The target is 3-ketoacyl-ACP reductase, an enzyme of a family known for its role in fatty acid synthesis. Its binding site spans helices, strands and loops, where many charged side chains accompany a few nonpolar ones. The binder is a helical minibinder of 64 residues.

Target sequence: MTKMQHDDDFKFPKQQQPEPGLQSKMSPQPDDGSTAYAGCNRLRGKKVLITGADSGIGRAVAIAYANEGADLVLNYLPEEESDAQDVRRIIESLGRKVELVPGDLKDEAFNKELVKQTVLSLDKIDTLVLVAGKQQANTDITTISTGQMIDTYTTNVFSLIWLVREALEYMPNGSSIITTSSIEAEDPSAYLIDYAGTKAAIKNTTFGLAKQLAQRGIRVNSVAPGPIWTPLQVAGGQLAENIPTFGKDTPLGRAGQPSEVAGAYVFLASDEASYITATSINVTGGLI

Starting binder sequence: FEEEIEYYAENATPQEMYRFLMELIRKIPEDHPDRDRLVKLRYEYLQKVIKEIKEEDEREERRR

In silico complex, binder last:
Amino acid sequence: MTKMQHDDDFKFPKQQQPEPGLQSKMSPQPDDGSTAYAGCNRLRGKKVLITGADSGIGRAVAIAYANEGADLVLNYLPEEESDAQDVRRIIESLGRKVELVPGDLKDEAFNKELVKQTVLSLDKIDTLVLVAGKQQANTDITTISTGQMIDTYTTNVFSLIWLVREALEYMPNGSSIITTSSIEAEDPSAYLIDYAGTKAAIKNTTFGLAKQLAQRGIRVNSVAPGPIWTPLQVAGGQLAENIPTFGKDTPLGRAGQPSEVAGAYVFLASDEASYITATSINVTGGLI
Amino acid sequence: FEEEIEYYAENATPQEMYRFLMELIRKIPEDHPDRDRLVKLRYEYLQKVIKEIKEEDEREERRR
């Protein structure tokens, strides 16, 4: 997949959606890799649970994993059902098993049920891919509500702990966990105070889990994206005035597409990464 | 399948209905007129399953 670099004339159309945002309503739609991805059976037979899998990065990862021979359970919010059904159709056309389990990761009981349904469908969990996240821009610390802080930290951080805790029983030696941090963990935007904090927490938690779970034969790693064109950005995760120039400040001069991030998740789940744990892969267009 | 749905609503656990609806949705055509209704019903039964989990967790905590 080859993208034009430094297209100074390109601008995204201004657009906004109510939370959580639908990929099908974006212009242009994010590139999910569904037409261009060519698999090499790098994940043949792997049984994978992916959160945030209806759109954006999670959708592109789900499609790439199916192209690599994985069977999947996909979690998403009920409001995202139409996008999730699009992903299911793509994956079934590739001949892979896919199960859709809608629900909100802020609900601890739902995290238990999600793992149960995953195991009923797939028998085990070879890879746990945690992409789901909440991001809301706010330019004034005095107006960030307690509710927003709780929602953001529960979705991004507590659900990670809850899912790992529930899934471990079903993760054999050789399994992996892949979390999703962000460049915001290291270089926070002034308008993303709570979100950026959660991404630092995810990155740190990833390294701690890697140390603790190594004796089980489980590798734990993170992918840290930069500015990636996803529904989250147009559903309040980015200041509306920033959308036309989104990603132009990167050294590559543009935003990344979800299909350009998915390969890192494929690599980290594959046997090629057998000695890789407690690391983070930046996919940022040159932001450090 | 309406008769089966009525049977499960009256005689099965929420978990059993949820699993039945998942299989039914997988089997019907993409353009079936009832698809959206069944997807919504599947989610309603998932909420009933979640409620049962919470009630069971509360009972277990009280037994101490």

All structures and binding effects described here are computed, not measured. Each design is compared with the parent sequence, the best one so far.

The likely effect of asparagine in place of binder Asp57 is much weaker binding. Aspartate forms a salt bridge with target Lys112, whereas the variant cannot be placed reliably on the target. Asparagine is similar in size but neutral, which suggests that the charge matters. Asp57 stays.

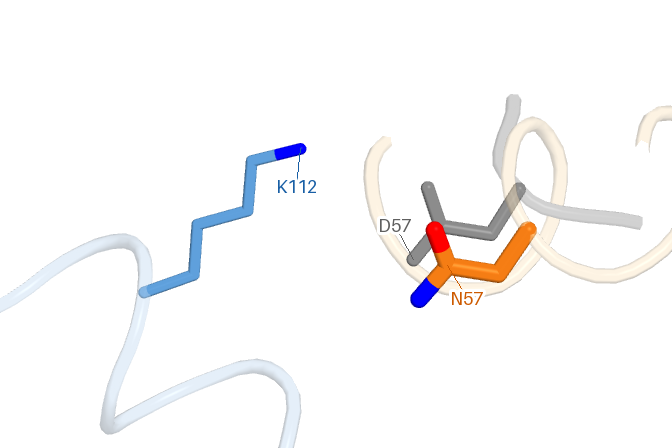
Asparagine (orange) in place of binder Asp57 (gray), beside target Lys112 (blue). Here and below, any dashes link polar atoms that lie close in one sampled model; the description keeps to bonds found in a majority of the models.

Swap in tryptophan in place of Leu46 and the binder ends up far weaker in predicted affinity. Leucine rests against target Phe110. The bulky indole may not fit there, though the model offers no trustworthy pose to check. Leucine is kept.

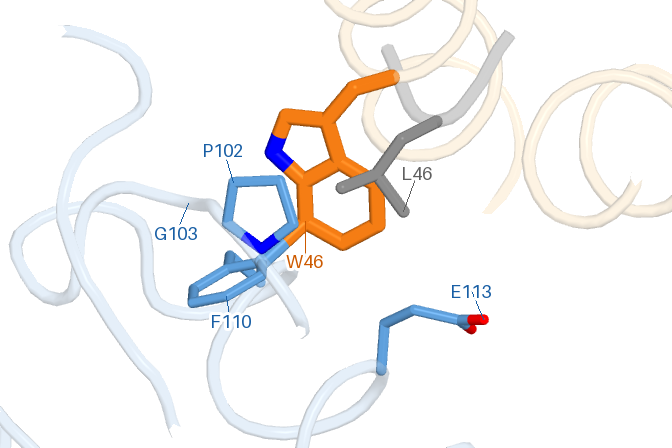
Tryptophan in place of binder Leu46, with target Pro102, Gly103, Phe110 and Glu113.

Should the binder carry methionine in place of Arg42, its affinity is expected to fall. Arginine hydrogen-bonds to target Tyr76, pairs with Glu81 and lies against Pro102. Methionine could mimic its nonpolar stem but not its charged tip, and the variant's pose is uncertain. Arg42 remains.

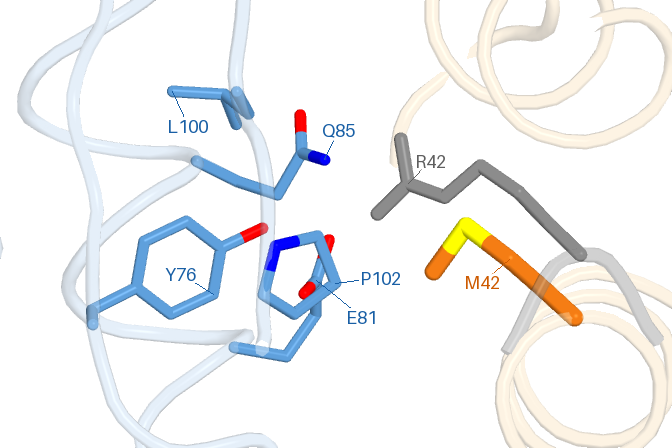
Methionine in place of binder Arg42, with target Tyr76, Glu81 and Pro102.

Asparagine in place of Tyr18, with lysine in place of Asp57, strongly disfavors binding in the prediction. In the parent sequence, these binder residues touch target Gln117 and pair with target Lys112, respectively. The variant has no dependable pose. Lost aromatic packing and repulsion between lysines could both contribute, and neither replacement is kept.

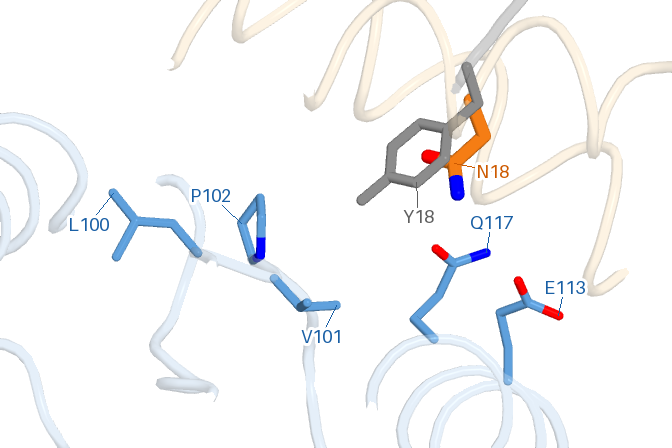
Asparagine in place of binder Tyr18, with target Leu100, Val101 and Gln117.

With glutamate in place of binder Arg35, predicted binding gets neither stronger nor weaker. Arginine sits near the like charge of target Arg88, while glutamate makes a salt bridge with target Arg89. However, binder Glu30 loses its bridge to Arg88, perhaps cancelling the gain. The parent sequence stands.

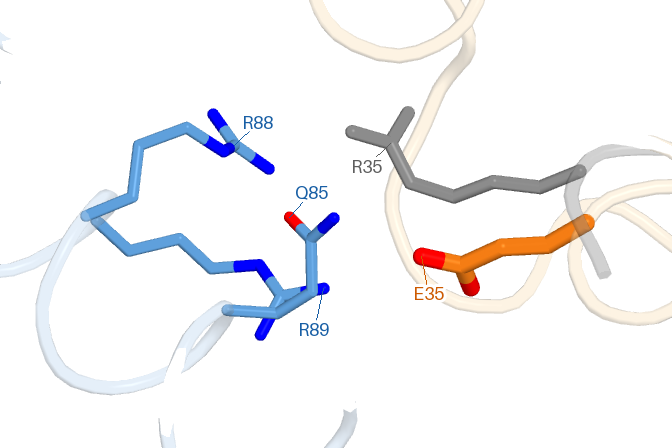
Glutamate in place of binder Arg35, with target Gln85, Arg88 and Arg89.

Put phenylalanine in place of Arg35 and the binder ends up stronger in the model. The neutral ring removes the like-charge encounter with target Arg88 and settles against target Gln85. Both effects plausibly help, and this design becomes the parent sequence.

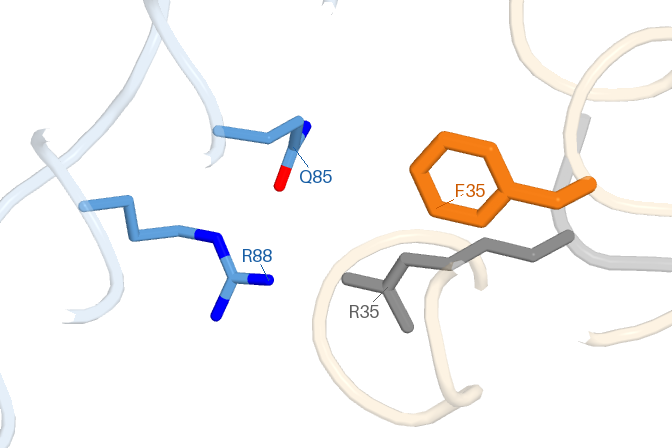
Phenylalanine in place of binder Arg35, with target Gln85 and Arg88.

Should the binder carry serine in place of Ile53, its computed affinity rises sharply. Isoleucine contacts target Ala109 and Glu113, whereas serine donates a hydrogen bond to Glu113. A small hydroxyl probably suits this charged neighborhood better than a branched hydrocarbon. Elsewhere, binder Leu46 shifts from target Phe110 to Pro102, and binder Gln15 and Arg19 lose hydrogen bonds to target Glu113 and Gln117, so the new bond may not be the whole explanation. Ser53 is carried forward.

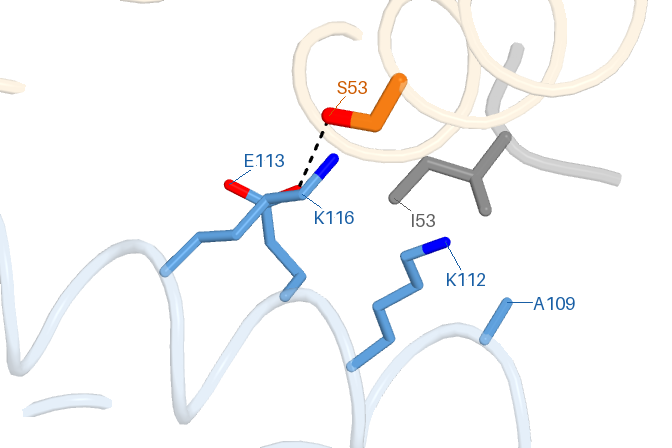
Serine in place of binder Ile53, with target Ala109, Lys112, Glu113 and Lys116.

Tyrosine in place of binder Arg42 heavily disfavors modelled binding. Arginine pairs with target Glu81 and leans on Pro102, while no convincing pose emerges for tyrosine. As with methionine, loss of the positive charge is a likely cause. The replacement is dropped.

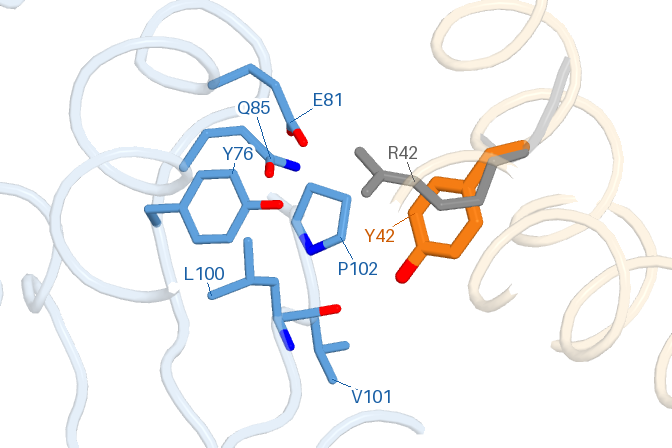
Tyrosine in place of binder Arg42, laid onto the earlier design's pose, with target Tyr76, Glu81 and Pro102.

The expected effect of phenylalanine in place of binder Leu46, with threonine in place of Lys54, is weaker binding. The ring trades leucine's contact with target Pro102 for Val101, Phe110, Glu113 and Gln117, while threonine only grazes target Ala109, where lysine packed. Binder Tyr18 leaves target Gln117, although binder Glu30 and Ser53 gain contacts with target Ser82 and Lys116. The contacts do not clearly explain the decline, and neither replacement can be singled out. Both are discarded.

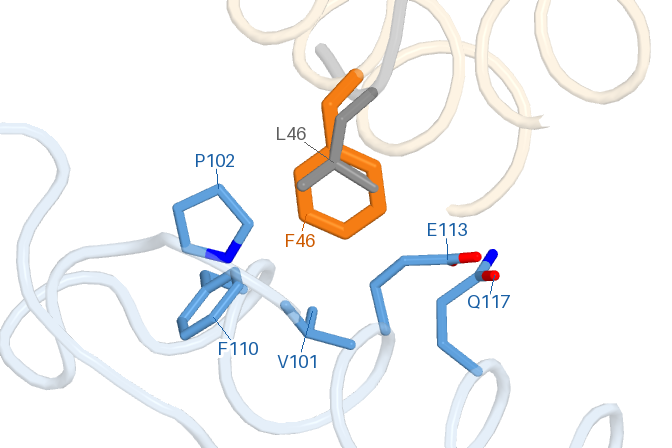
Phenylalanine in place of binder Leu46, with target Val101, Pro102, Phe110, Glu113 and Gln117.

Swap in glutamine in place of Met22 and asparagine in place of Glu30, and the binder is predicted to hold more tightly. Methionine lies against target Glu99; glutamine instead hydrogen-bonds to the backbone of target Leu100. Glutamate pairs with target Arg89 but sits near the like charge of Asp86; neutral asparagine hydrogen-bonds to both, and to the backbone of target Ser82. Binder Tyr18 also gains a bond to the Leu100 backbone, though binder Glu23 now lies near the negative Glu99. Better polar matching probably explains the joint gain, and both replacements enter the parent sequence.

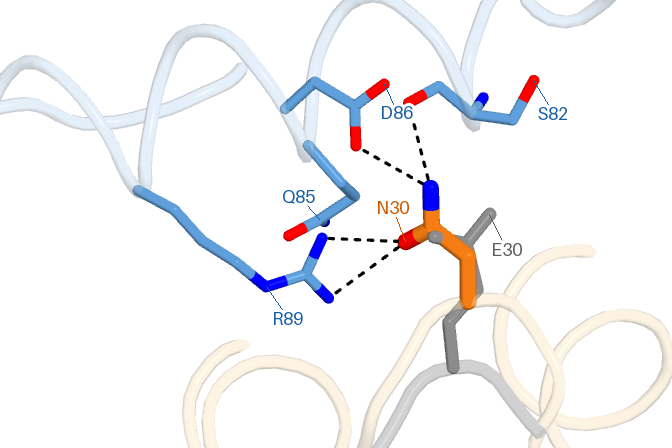
Asparagine in place of binder Glu30, with target Ser82, Gln85, Asp86 and Arg89.

Should the binder carry valine in place of Arg19, its predicted affinity holds steady. Arginine forms a salt bridge with target Glu99, and valine makes no lasting contact. The bridge seems dispensable, perhaps because binder Arg26 also pairs with Glu99. The parent sequence is unchanged.

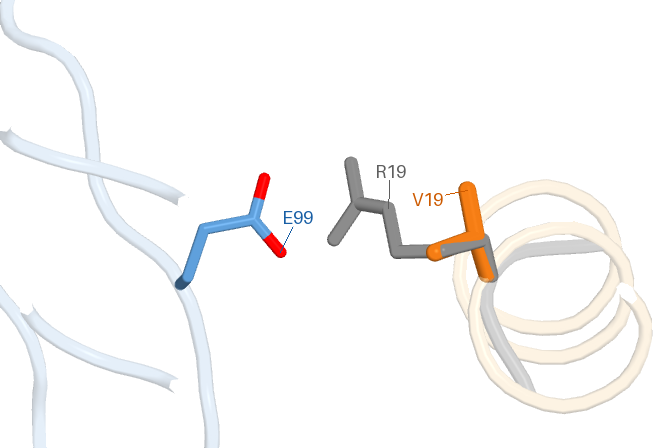
Valine in place of binder Arg19, with target Glu99.

Valine in place of Ile25, with aspartate in place of Phe35, disfavors binding in the model. Binder position 25 only brushes the target with either side chain. Aspartate gives up the ring's packing against target Glu81 and Gln85, scarcely reaching the latter, and binder Tyr18 and Asn30 lose their bonds to the target backbone. A negative charge near Glu81 may also be costly, but the replacements are not tested separately. Neither is retained.

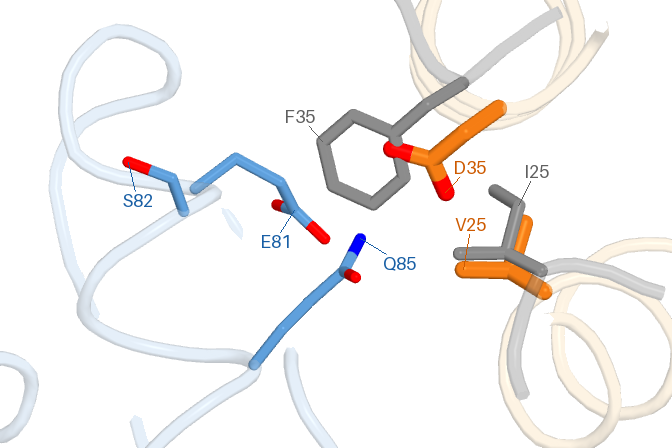
Aspartate in place of binder Phe35 and valine in place of Ile25, with target Glu81, Ser82 and Gln85.

The likely effect of phenylalanine in place of binder Arg42 is that binding gets much weaker. The ring still meets target Pro102 but cannot hydrogen-bond to Tyr76 or pair with Glu81. Packing alone appears insufficient here, consistent with the methionine and tyrosine designs. Arginine stays.

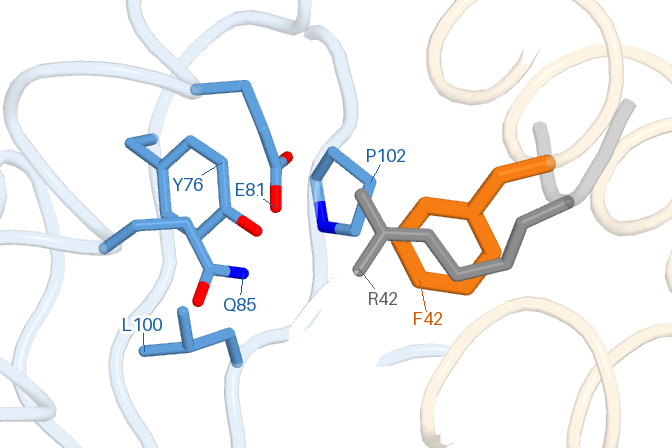
Phenylalanine in place of binder Arg42, with target Tyr76, Glu81 and Pro102.

Put leucine in place of Arg26 and lysine in place of Tyr43, and the binder ends up with far lower computed affinity. Arginine bridges to target Glu92 and Glu99 despite lying against the positive Arg88, and tyrosine covers target Pro78 and Pro102. The variant cannot be positioned with confidence, so lost charge pairing, lost ring packing or both may be responsible. Both replacements are set aside.

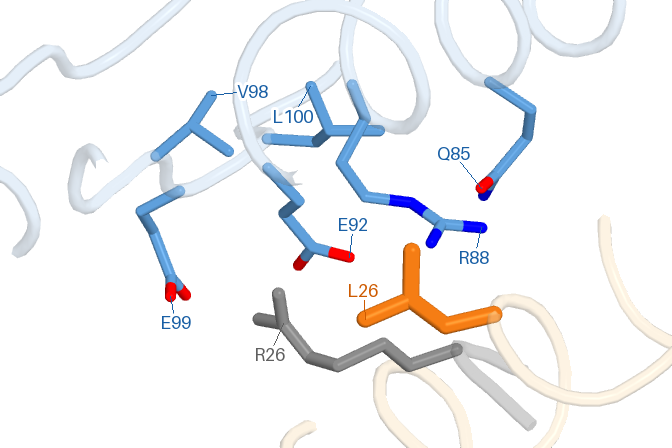
Leucine in place of binder Arg26, with target Arg88, Glu92 and Glu99.

The best design overall carries Gln22, Asn30, Phe35 and Ser53. It has a confidently modelled interface and is predicted to bind far better than the starting binder.

Final binder sequence: FEEEIEYYAENATPQEMYRFLQELIRKIPNDHPDFDRLVKLRYEYLQKVIKESKEEDEREERRR

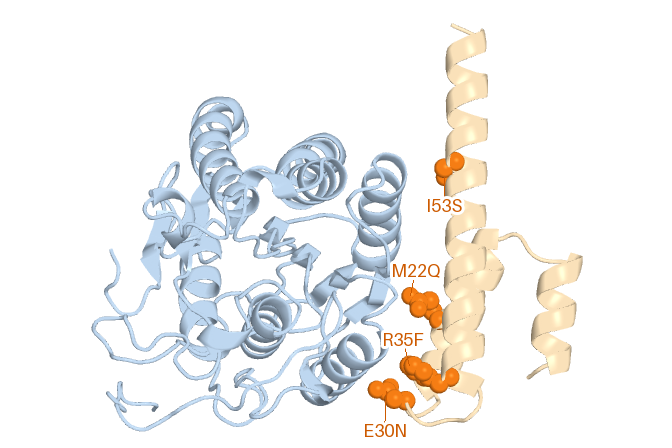
The final complex, with the target pale blue, the binder pale orange and side chains that differ from the start as orange spheres.

For this target, the predictions favor a binder with well-placed charges: Arg42 facing target Tyr76 and Glu81, and Asp57 facing target Lys112. They favor neutral side chains where the target mixes charges, namely an aromatic ring at binder position 35 and a small hydroxyl at 53. Evidence from paired replacements also supports amides at binder positions 22 and 30, arginine at 26, and tyrosines at 18 and 43. Binder position 19 looks tolerant, while leucine is the best of the side chains tried at 46. The changes to avoid are neutralizing binder position 42, removing the negative charge at 57, and placing a bulky ring at 46.